Design review: an antibody Fv against the transport protein LagD

The target is the Lactococcin-G-processing and transport ATP-binding protein LagD, from Bacteroidales, possibly as a single domain of the full protein.

Target sequence: MSFFPHYLQLDSMDCGPSCLRMIAKYYGRSYALQTLRDLSFITREGVSMLGISDAAESIGIHTQGVRITLEQLVNDILLPCILHYNQNHFVVFYKIKGKSSRVQKLLGKANSDSHFSTLNFQFFIADPAGQKYVMDLQLSTIRQVLKMF

Starting antibody, heavy-chain and light-chain variable domains, each numbered sequentially: VH: QVQLVQSGAEVKETGESLNISCKVSGNSSTKSWISWVRQMPGNGLEWMGRIMLLYGIANYRPSFQGHVTISADKSTSTAYLQWRSLKASDTAMYYCARPTYIRVSPPQPGRVLDIWGQGTMVTVSS VL: EIVMTQSPLTLPVTPGAPASISCRSSQSLSWFYNTNLLDWYLQKPGQSPQLLIYLASIRFSGVPDRFSGSGSGTDFTLKISRVEAEDVGVYYCMQYTPSADFGQGTRLEIK

Folding the sequences together gives this model.
């Protein structure tokens, strides 16, 4: 079993609050899902990143919303963080495993050939709609990420 | 229609305690955040902190933490701003305000302070 | 905490003339979906603040179309195309995540 906590969402609208619940638990704080729903101003259409950010801040977790490549995420951000995935879904990135910790160095040389852009980074995801899983993601992909501090 | 109704003006002396209130009326919900905003005479607006009425969770601007207490009574949908010992520098107009989330449907968020109380004038003399 | 800096602090305007108010933030206010988390408020004499513009450029319901907002990142502008007597008051830019930070205010005066 991974050491990162996993909570299943109760309804499709709960993915944001469930992500925050997992992150709060990772930092040693237990919250009921309903509390996080209320703090995030959930509607029947779900929660925005702004609502999740508000809820996190209210319980002492500082957040910053950024549009970055996964490459920038690897170099600049402590995990865990929340990723806006597939338009209306949120997941938690909690671990990155790869062959090279020198991604910033390769990018600093500018044009890495396709050879380096295919470096194996495995992104460990806790998905409130399902199970934990691992993905190989393209480092150049732009993602909307809520950094957690 | 939601309204924020504040308690009346106060004239106090330095060292006295004070509790001013902000009641949410109309189609009220205890799932509301209420912010307190100070405006010293001739000066601009200063956000002091907020409280979530249902859970009593309060967040403070660091410069106000320890100087005021923000509290709530969820049974009456009322937020409070409290001083244990007033200073002359506490003379100001105090507003409460409530956020509204506009069209929370992804992807366009909107959070605004569009509902304001009428203000409570606090005058503290030496 | 984000420092919000407005200019000018006082703006005398001839009735019917345009007005422009600048707001600069110490940090980027850029958010998801190409939005910016900056709002504009007007406080008319003797009144509570009222919302004019949110997300940098969107007019709140009931706000006349002579008001417009623009800008991104750290630099924002509120414009009034033709100032009317009812526009007198103090204009504030503000950000809210989750501490709110107001600009110093710009007092608009009719000459």
């Amino acid at each position: 079993m991974s050491f990162f906590p996993h909570y299943l969402q109760l309804d499709s609208m709960d993915c944001g609050p469930s992500c925050l619940r997992m992150i709060a638990k990772y930092y040693g704080r237990s919250y009921a899902l309903q509390t996080l729903r209320d703090l995030s101003f959930i509607t029947r259409e779900g929660v925005s990143m702004l609502g999740i950010s508000d809820a996190a801040e209210s319980i002492g977790i500082h957040t910053q919303g950024v549009r970055i490549t996964l490459e920038q995420l690897v170099n600049d951000i402590l995990l865990p963080c929340i990723l806006h995935y597939n338009q209306n879904h949120f997941v938690v990135f909690y671990k990155i495993k790869g062959k090279s910790s020198r991604v910033q160095k390769l990018l600093g040389k500018a044009n890495s050939d396709s050879h380096f852009s295919t470096l194996n980074f495995q992104f460990f995801i806790a998905d409130p709609a399902g199970q934990k899983y691992v993905m190989d993601l393209q480092l150049s992909t732009i993602r909307q990420v809520l950094k957690m501090f | 229609q939601v309204q924020l109704v504040q308690s009346g003006a106060e004239v106090k002396e330095t060292g006295e305690s004070l509790n001013i209130s902000c009641k949410v009326s109309g189609n009220s919900s205890t799932k509301s955040w209420i912010s307190w905003v100070r405006q010293m005479p001739g000066n601009g607006l200063e956000w002091m902190g907020r409280i979530m009425l249902l859970y009593g969770i309060a967040n403070y601007r660091p410069s106000f933490q320890g100087h005021v207490t923000i509290s709530a009574d969820k049974s009456t949908s009322t937020a409070y701003l409290q001083w244990r010992s007033l200073k002359a520098s506490d003379t100001a107009m105090y507003y409460c305000a409530r956020p509204t989330y506009i069209r929370v449907s992804p992807p366009q968020p909107g959070r605004v302070l569009d509902i304001w109380g009428q203000g409570t004038m606090v005058t503290v003399s030496s | 905490e984000i420092v919000m800096t407005q200019s000018p602090l006082t703006l005398p305007v001839t009735p019917g003339a345009p007005a422009s108010i600048s707001c600069r933030s110490s940090q980027s206010l850029s958010w998801f979906y190409n939005t910016n988390l900056l709002d504009w408020y007007l406080q008319k004499p003797g009144q509570s603040p009222q919302l004019l513009i949110y997300l940098a450029s969107i007019r709140f319901s009931g706000v006349p179309d002579r008001f417009s907002g623009s800008g991104s990142g750290t630099d924002f502008t509120l414009k009034i195309s033709r100032v009317e007597a009812e526009d007198v008051g103090v204009y504030y830019c503000m950000q809210y995540t989750p501490s709110a930070d107001f600009g110093q205010g710009t007092r608009l005066e009719i000459k």

All structures and outcomes here are computed, not measured: each predicted change in binding reflects how a structure prediction model rated that variant's interface.

Looked at heavy-chain S105->R / light-chain L37->W first. Predicted call: does nothing to binding. Heavy-chain S105, in CDR-H3, had hydrogen-bonded to target E45; the arginine that replaced it settled on no target residue. Light-chain L37, in CDR-L1, had only grazed target L50, and the tryptophan packed against it properly. Around these sites, light-chain F32 picked up L50, S53 and L146, while heavy-chain R50 lost its salt bridge with D54 and light-chain W31 let go of M49 and L50. The gains and losses may simply have offset each other. The starting design stayed as the parent.

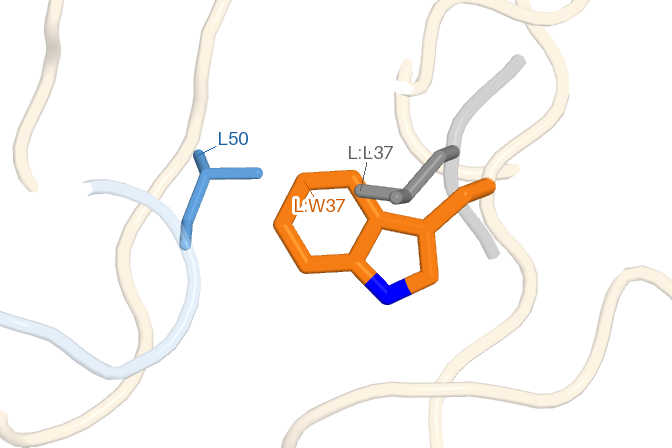
Light-chain L37->W, with the old side chain in gray, the new one in orange and target residue L50 in blue. Each close-up shows one of several predicted models, with close polar atoms joined by dashes; a bond that most other predictions lack is treated as absent in the text.

The heavy-chain P107->E / light-chain W31->V mutant was predicted to bind the target more avidly than the parent. Heavy-chain 107, in CDR-H3, made no steady target contact as proline or as glutamate. Light-chain W31, in CDR-L1, had packed on target M49, L50 and G65, and the valine held none of them firmly. Light-chain F32, next to it, now reached L50 and L146, though it gave up V66 and V145. One inference is that a smaller side chain at 31 left F32 freer to use the greasy surface, but the two replacements were never separated. Both were carried forward into a new parent.

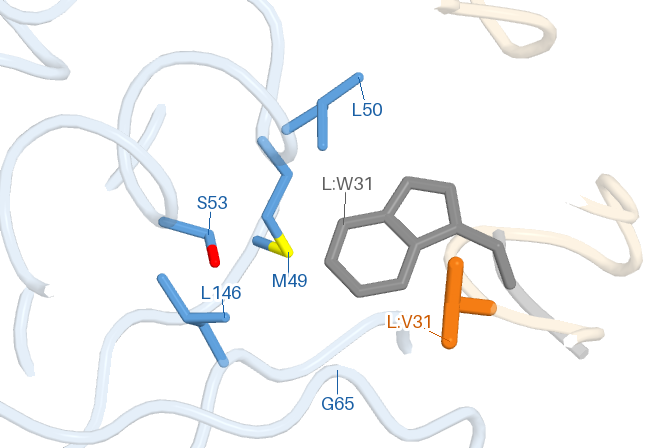
Light-chain W31->V, shown with target residues M49, L50, S53, G65 and L146.

Applied to this binder, heavy-chain Y55->T / Y101->I was predicted to be severely detrimental to binding the target. In the parent, Y55 in CDR-H2 packed on target T35 and D38 and hydrogen-bonded to D38, while Y101 in CDR-H3 packed on F41 and hydrogen-bonded to D54. The model gave no trustworthy placement for the mutant, so its new contacts cannot be read. Both replacements removed an aromatic ring, and isoleucine also lacks a polar group to offer D54, which probably left two parts of the heavy-chain surface short of contact. The pair was dropped and the parent kept.

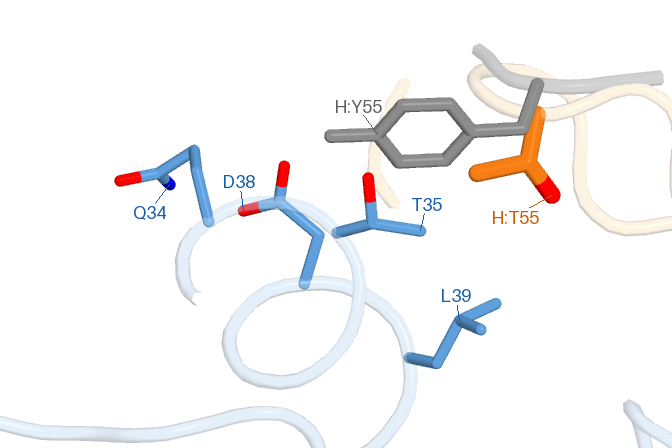
Heavy-chain Y55->T, laid onto the earlier design's pose, with target residues Q34, T35, D38 and L39.

In the heavy-chain P106->I / light-chain P98->K variant, the binder's hold on the target was predicted to be stronger. Heavy-chain P106, in CDR-H3, had no steady contact, whereas the isoleucine packed on target H84, N88 and F90. Light-chain P98, in CDR-L3, had packed on E57; the lysine kept that contact, added a salt bridge with E57 and hydrogen-bonded to the backbone of T63. Heavy-chain R103 also gained a hydrogen bond to N88, while heavy-chain P109 lost S48. A positive charge facing an acidic residue is sound chemistry, as is a larger nonpolar side chain near F90, but the pair was tested only together. Both replacements joined the parent.

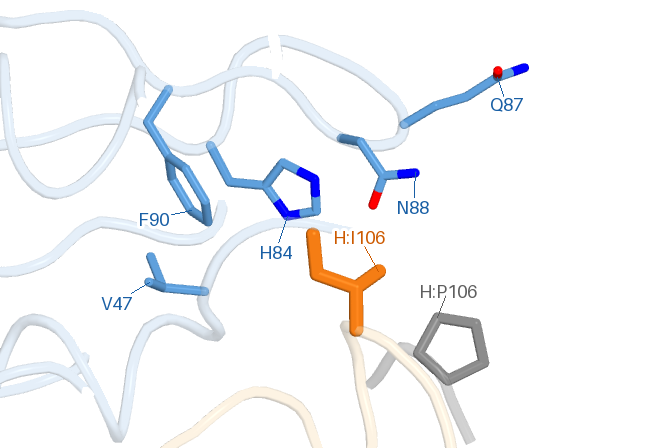
Heavy-chain P106->I, shown with target residues V47, H84, Q87, N88 and F90.

Computed for heavy-chain R50->L / light-chain V31->I: weaker binding to the target. Heavy-chain R50, in CDR-H2, had formed a salt bridge with target D54, and the leucine found no steady partner. Light-chain V31 had lightly touched G65, V66 and Q144; with isoleucine there, the residue's backbone hydrogen-bonded to Q144. Heavy-chain W33, P109 and R111 gained packing on L39, S48 and L50 respectively, but Y101 lost its packing on D54 and I106 its packing on H84. The likeliest cost was the missing charge opposite D54, since leucine cannot replace it. The parent stood.

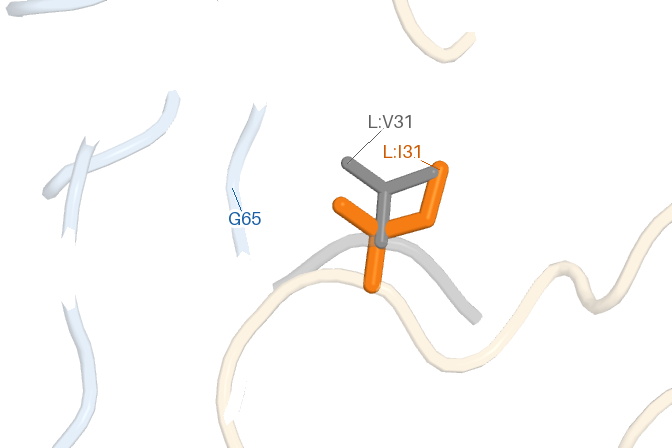
Light-chain V31->I, shown beside target residue G65.

Looked at heavy-chain L54->Y / light-chain F32->T. Predicted call: greatly reduces binding. Heavy-chain L54, in CDR-H2, had made only light contact with target D38. Light-chain F32, in CDR-L1, was far more engaged, packing on M49, L50, S53 and G65. The mutant's modelled placement was too uncertain to interpret. Threonine is small and has no ring, so lost hydrophobic cover over M49 and L50 is a reasonable suspect, although the tyrosine at 54 cannot be excluded. Neither replacement was carried forward.

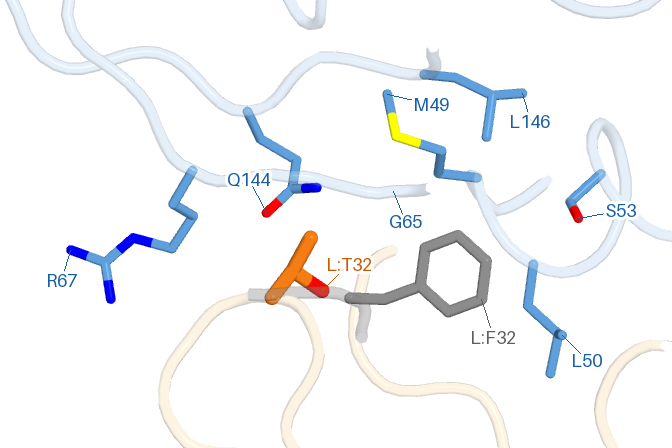
Light-chain F32->T, laid onto the earlier design's pose, with target residues M49, L50, S53, G65, R67, Q144 and L146.

The heavy-chain W33->H / Y55->L mutant was predicted to bind the target less avidly than the parent. W33, in CDR-H1, had packed on target F41 and S58, and the histidine kept only F41. Y55 had packed on T35 and D38 with a hydrogen bond to D38; the leucine packed on L39 instead. Heavy-chain R111 gained packing on L50 and D54, and light-chain L37 gained L50, but heavy-chain I57 lost L39. Histidine is smaller than tryptophan and leucine cannot hydrogen-bond through its side chain, so both sites plausibly contributed. The parent was unchanged.

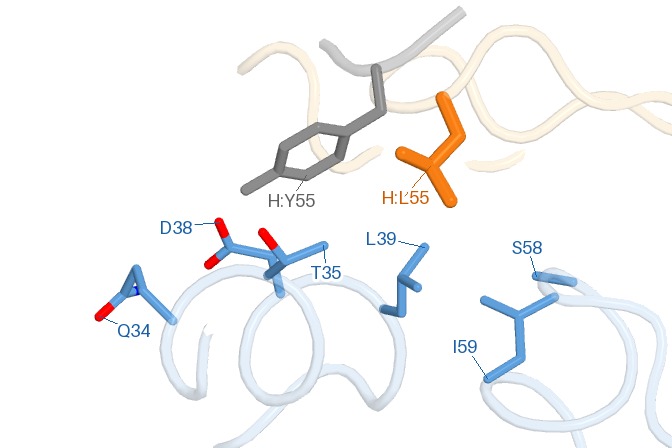
Heavy-chain Y55->L, shown with target residues Q34, T35, D38, L39, S58 and I59.

Applied to this binder, light-chain F32->W / Y33->F was predicted to be detrimental to binding the target. The tryptophan at 32 kept the phenylalanine's packing on target M49, L50, S53 and G65 and added L146. At 33, also in CDR-L1, the tyrosine had packed on H84 and Q144, with hydrogen bonds to H84 from its side chain and to Q144 from its backbone; the phenylalanine kept the packing and lost both bonds. Elsewhere, heavy-chain R103 lost N88 and heavy-chain I106 lost H84 and F90, while P109 regained S48. Lost polar contact at 33 may have outweighed the extra packing at 32. The parent remained.

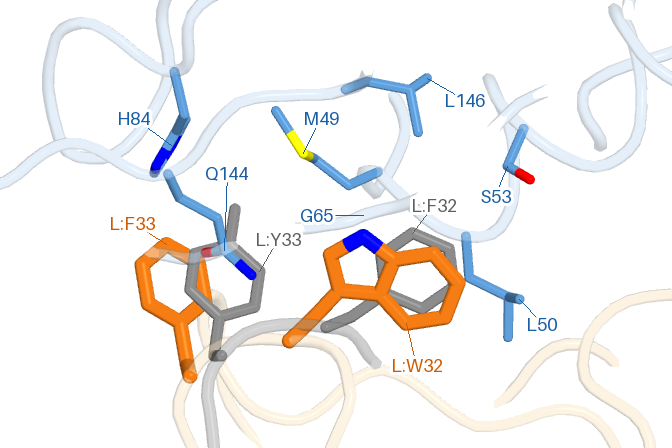
Light-chain F32->W and Y33->F, shown with target residues M49, L50, S53, G65, H84, Q144 and L146.

In the heavy-chain Y101->F / light-chain V31->W variant, the binder's hold on the target was predicted to be weaker. Heavy-chain Y101 had packed on target F41 and D54 and hydrogen-bonded to D54. The phenylalanine packed on F41, L50 and G51 but lost D54 altogether. The tryptophan at light-chain 31 brought back packing on M49, L50 and G65, yet light-chain F32 then lost L50 while gaining V66 and Q144, and heavy-chain R103 and I106 both lost N88. The bulk at 31 may have disturbed its neighbor, but the contacts do not settle which replacement cost more. Both were set aside.

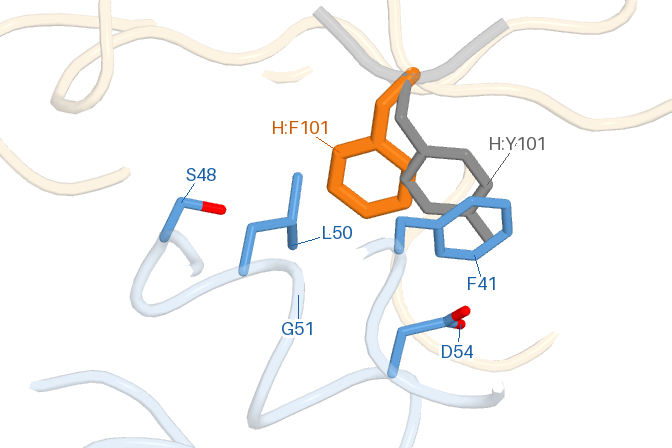
Heavy-chain Y101->F, shown with target residues F41, S48, L50, G51 and D54.

Computed for heavy-chain W33->Y / Y101->S: much weaker binding to the target. The tyrosine at 33 was well occupied, packing on target L39 and F41 and hydrogen-bonding to S58. The serine at 101 kept some packing on F41 but lost both the packing on D54 and the hydrogen bond to it. Heavy-chain R50 gained a hydrogen bond to S58, R111 packed on D54 and light-chain L37 packed on L50, against the loss of N88 by R103 and of H84 and N88 by I106. The small serine was probably too little side chain for the site, though the pairing leaves room for doubt. The parent was retained.

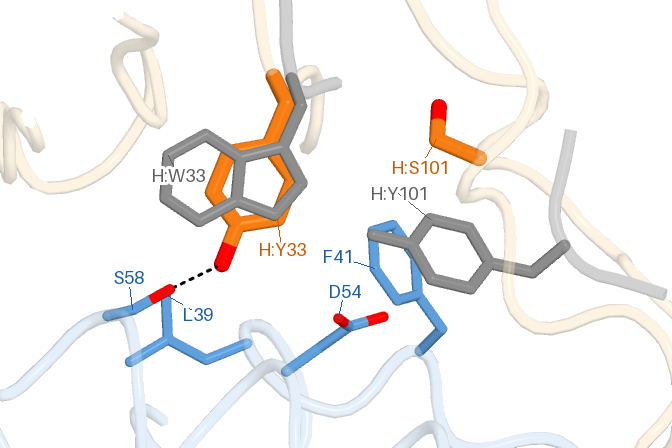
Heavy-chain W33->Y and Y101->S, shown with target residues L39, F41, D54 and S58.

Looked at light-chain F32->S / N34->K. Predicted call: greatly reduces binding. F32 had packed on target M49, L50, S53 and G65, and N34, also in CDR-L1, had hydrogen-bonded to R67. No reliable arrangement came out of the model for the mutant. Serine offers little nonpolar surface, and lysine places a positive charge near the positive R67, so either change could plausibly hurt. The parent stayed as it was.

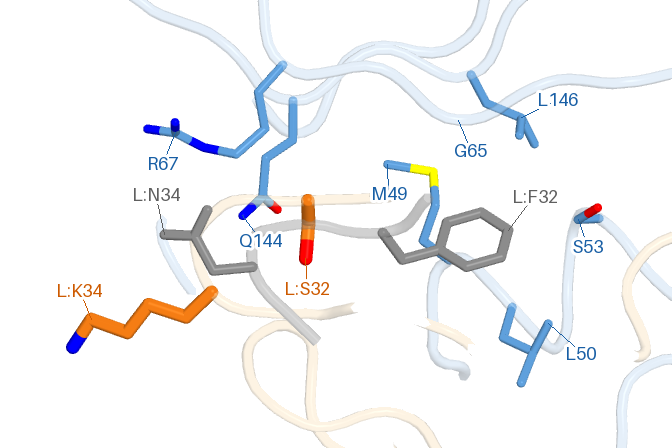
Light-chain F32->S and N34->K, shown with target residues M49, L50, S53, G65, R67, Q144 and L146.

The heavy-chain I57->V / Y101->R mutant was predicted to bind the target far less avidly than the parent. I57, in CDR-H2, had packed on target L39 and S58, and Y101 had its usual packing on F41 and D54 plus the hydrogen bond to D54. The new contacts could not be modelled dependably. The valine was a modest trim; the arginine replaced an aromatic ring with a flexible charged chain beside F41, which seems the likelier problem despite D54 being acidic. Neither went forward.

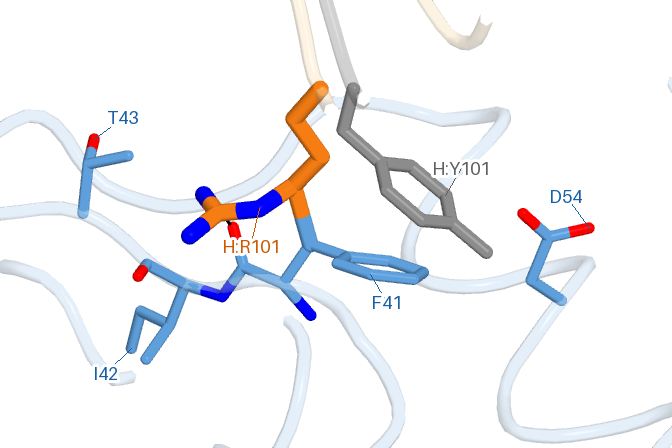
Heavy-chain Y101->R, shown with target residues F41, I42, T43 and D54.

Applied to this binder, heavy-chain Y101->M / light-chain N34->P was predicted to be detrimental to binding the target. The methionine packed on target F41 and L50 but lost D54, and the proline made no steady contact where N34 had hydrogen-bonded to R67. Heavy-chain W33 gained L39, R50 a hydrogen bond to the backbone of D54 and N59 packing on S58, while heavy-chain R103 lost N88 and light-chain Y33 lost H84. Proline's side chain cannot hydrogen-bond, so the loss at R67 was expected, but the shares of the two replacements are unknown. The parent was kept.

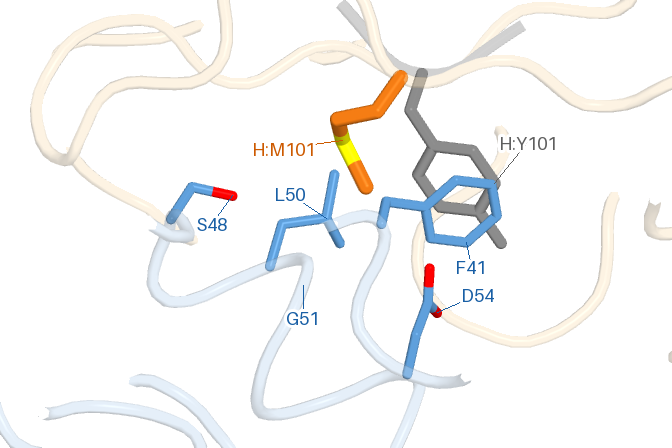
Heavy-chain Y101->M, shown with target residues F41, S48, L50, G51 and D54.

In the heavy-chain I57->S / Y101->W variant, the binder's hold on the target was predicted to be stronger. The serine at 57 gave up target L39 but kept S58, adding a hydrogen bond to its backbone. The tryptophan at 101 packed on F41, L50 and G51 and, like the phenylalanine tried earlier, made no contact with D54. The modelled pose shifted too: heavy-chain K31 added L39, and W33 moved off F41 to E57 and S58, while Y55 lost T35 and its hydrogen bond to D38. Tryptophan's broad aromatic surface suits this nonpolar patch, but the serine and the shift may matter as much. Both replacements were carried forward.

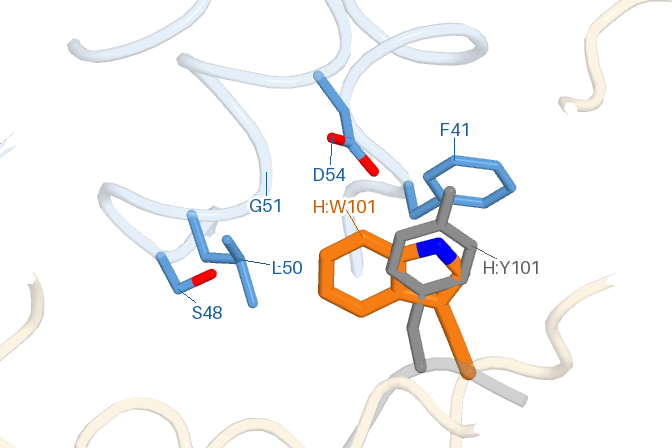
Heavy-chain Y101->W, shown with target residues F41, S48, L50, G51 and D54.

That last mutant was the best design overall, predicted to bind far better than the starting antibody. It carried heavy-chain I57->S, Y101->W, P106->I and P107->E with light-chain W31->V and P98->K.

Final antibody, heavy-chain and light-chain variable domains: VH: QVQLVQSGAEVKETGESLNISCKVSGNSSTKSWISWVRQMPGNGLEWMGRIMLLYGSANYRPSFQGHVTISADKSTSTAYLQWRSLKASDTAMYYCARPTWIRVSIEQPGRVLDIWGQGTMVTVSS VL: EIVMTQSPLTLPVTPGAPASISCRSSQSLSVFYNTNLLDWYLQKPGQSPQLLIYLASIRFSGVPDRFSGSGSGTDFTLKISRVEAEDVGVYYCMQYTKSADFGQGTRLEIK

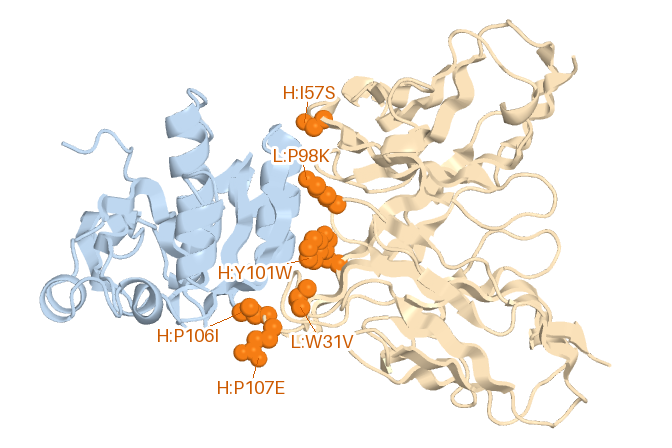
The whole final complex, with the target in pale blue, the binder in pale orange and the side chains that differ from the start as orange spheres.

For this target, the predictions favor a heavy chain that covers the F41, L50 and G51 patch with a broad aromatic at 101. Tryptophan did best there, in company with serine at 57; isoleucine, serine, arginine, methionine and even phenylalanine all sat in weaker mutants, each with a partner replacement. Heavy-chain W33 and Y55 are best left alone, as every pair that changed them was predicted to lose binding. The target's acidic residues favor basic partners in particular places: heavy-chain K31 at D38, R50 and R111 at D54, and light-chain K98 at E57. Charge alone is not enough, since arginine at heavy-chain 105 gained nothing and arginine at 101 came with a large loss. At heavy-chain 106, a nonpolar isoleucine is favored over proline, though its contacts changed with the pose. On the light chain, phenylalanine at 32, tyrosine at 33 and asparagine at 34 are the safer choices, and small polar residues at 32 are best avoided. The final pose no longer shows firm contacts for 32 or 33, so those two lessons rest on the earlier pose. Valine is favored over tryptophan at light-chain 31, again only from paired replacements. Testing the paired replacements singly would show which of them carry the predicted gains.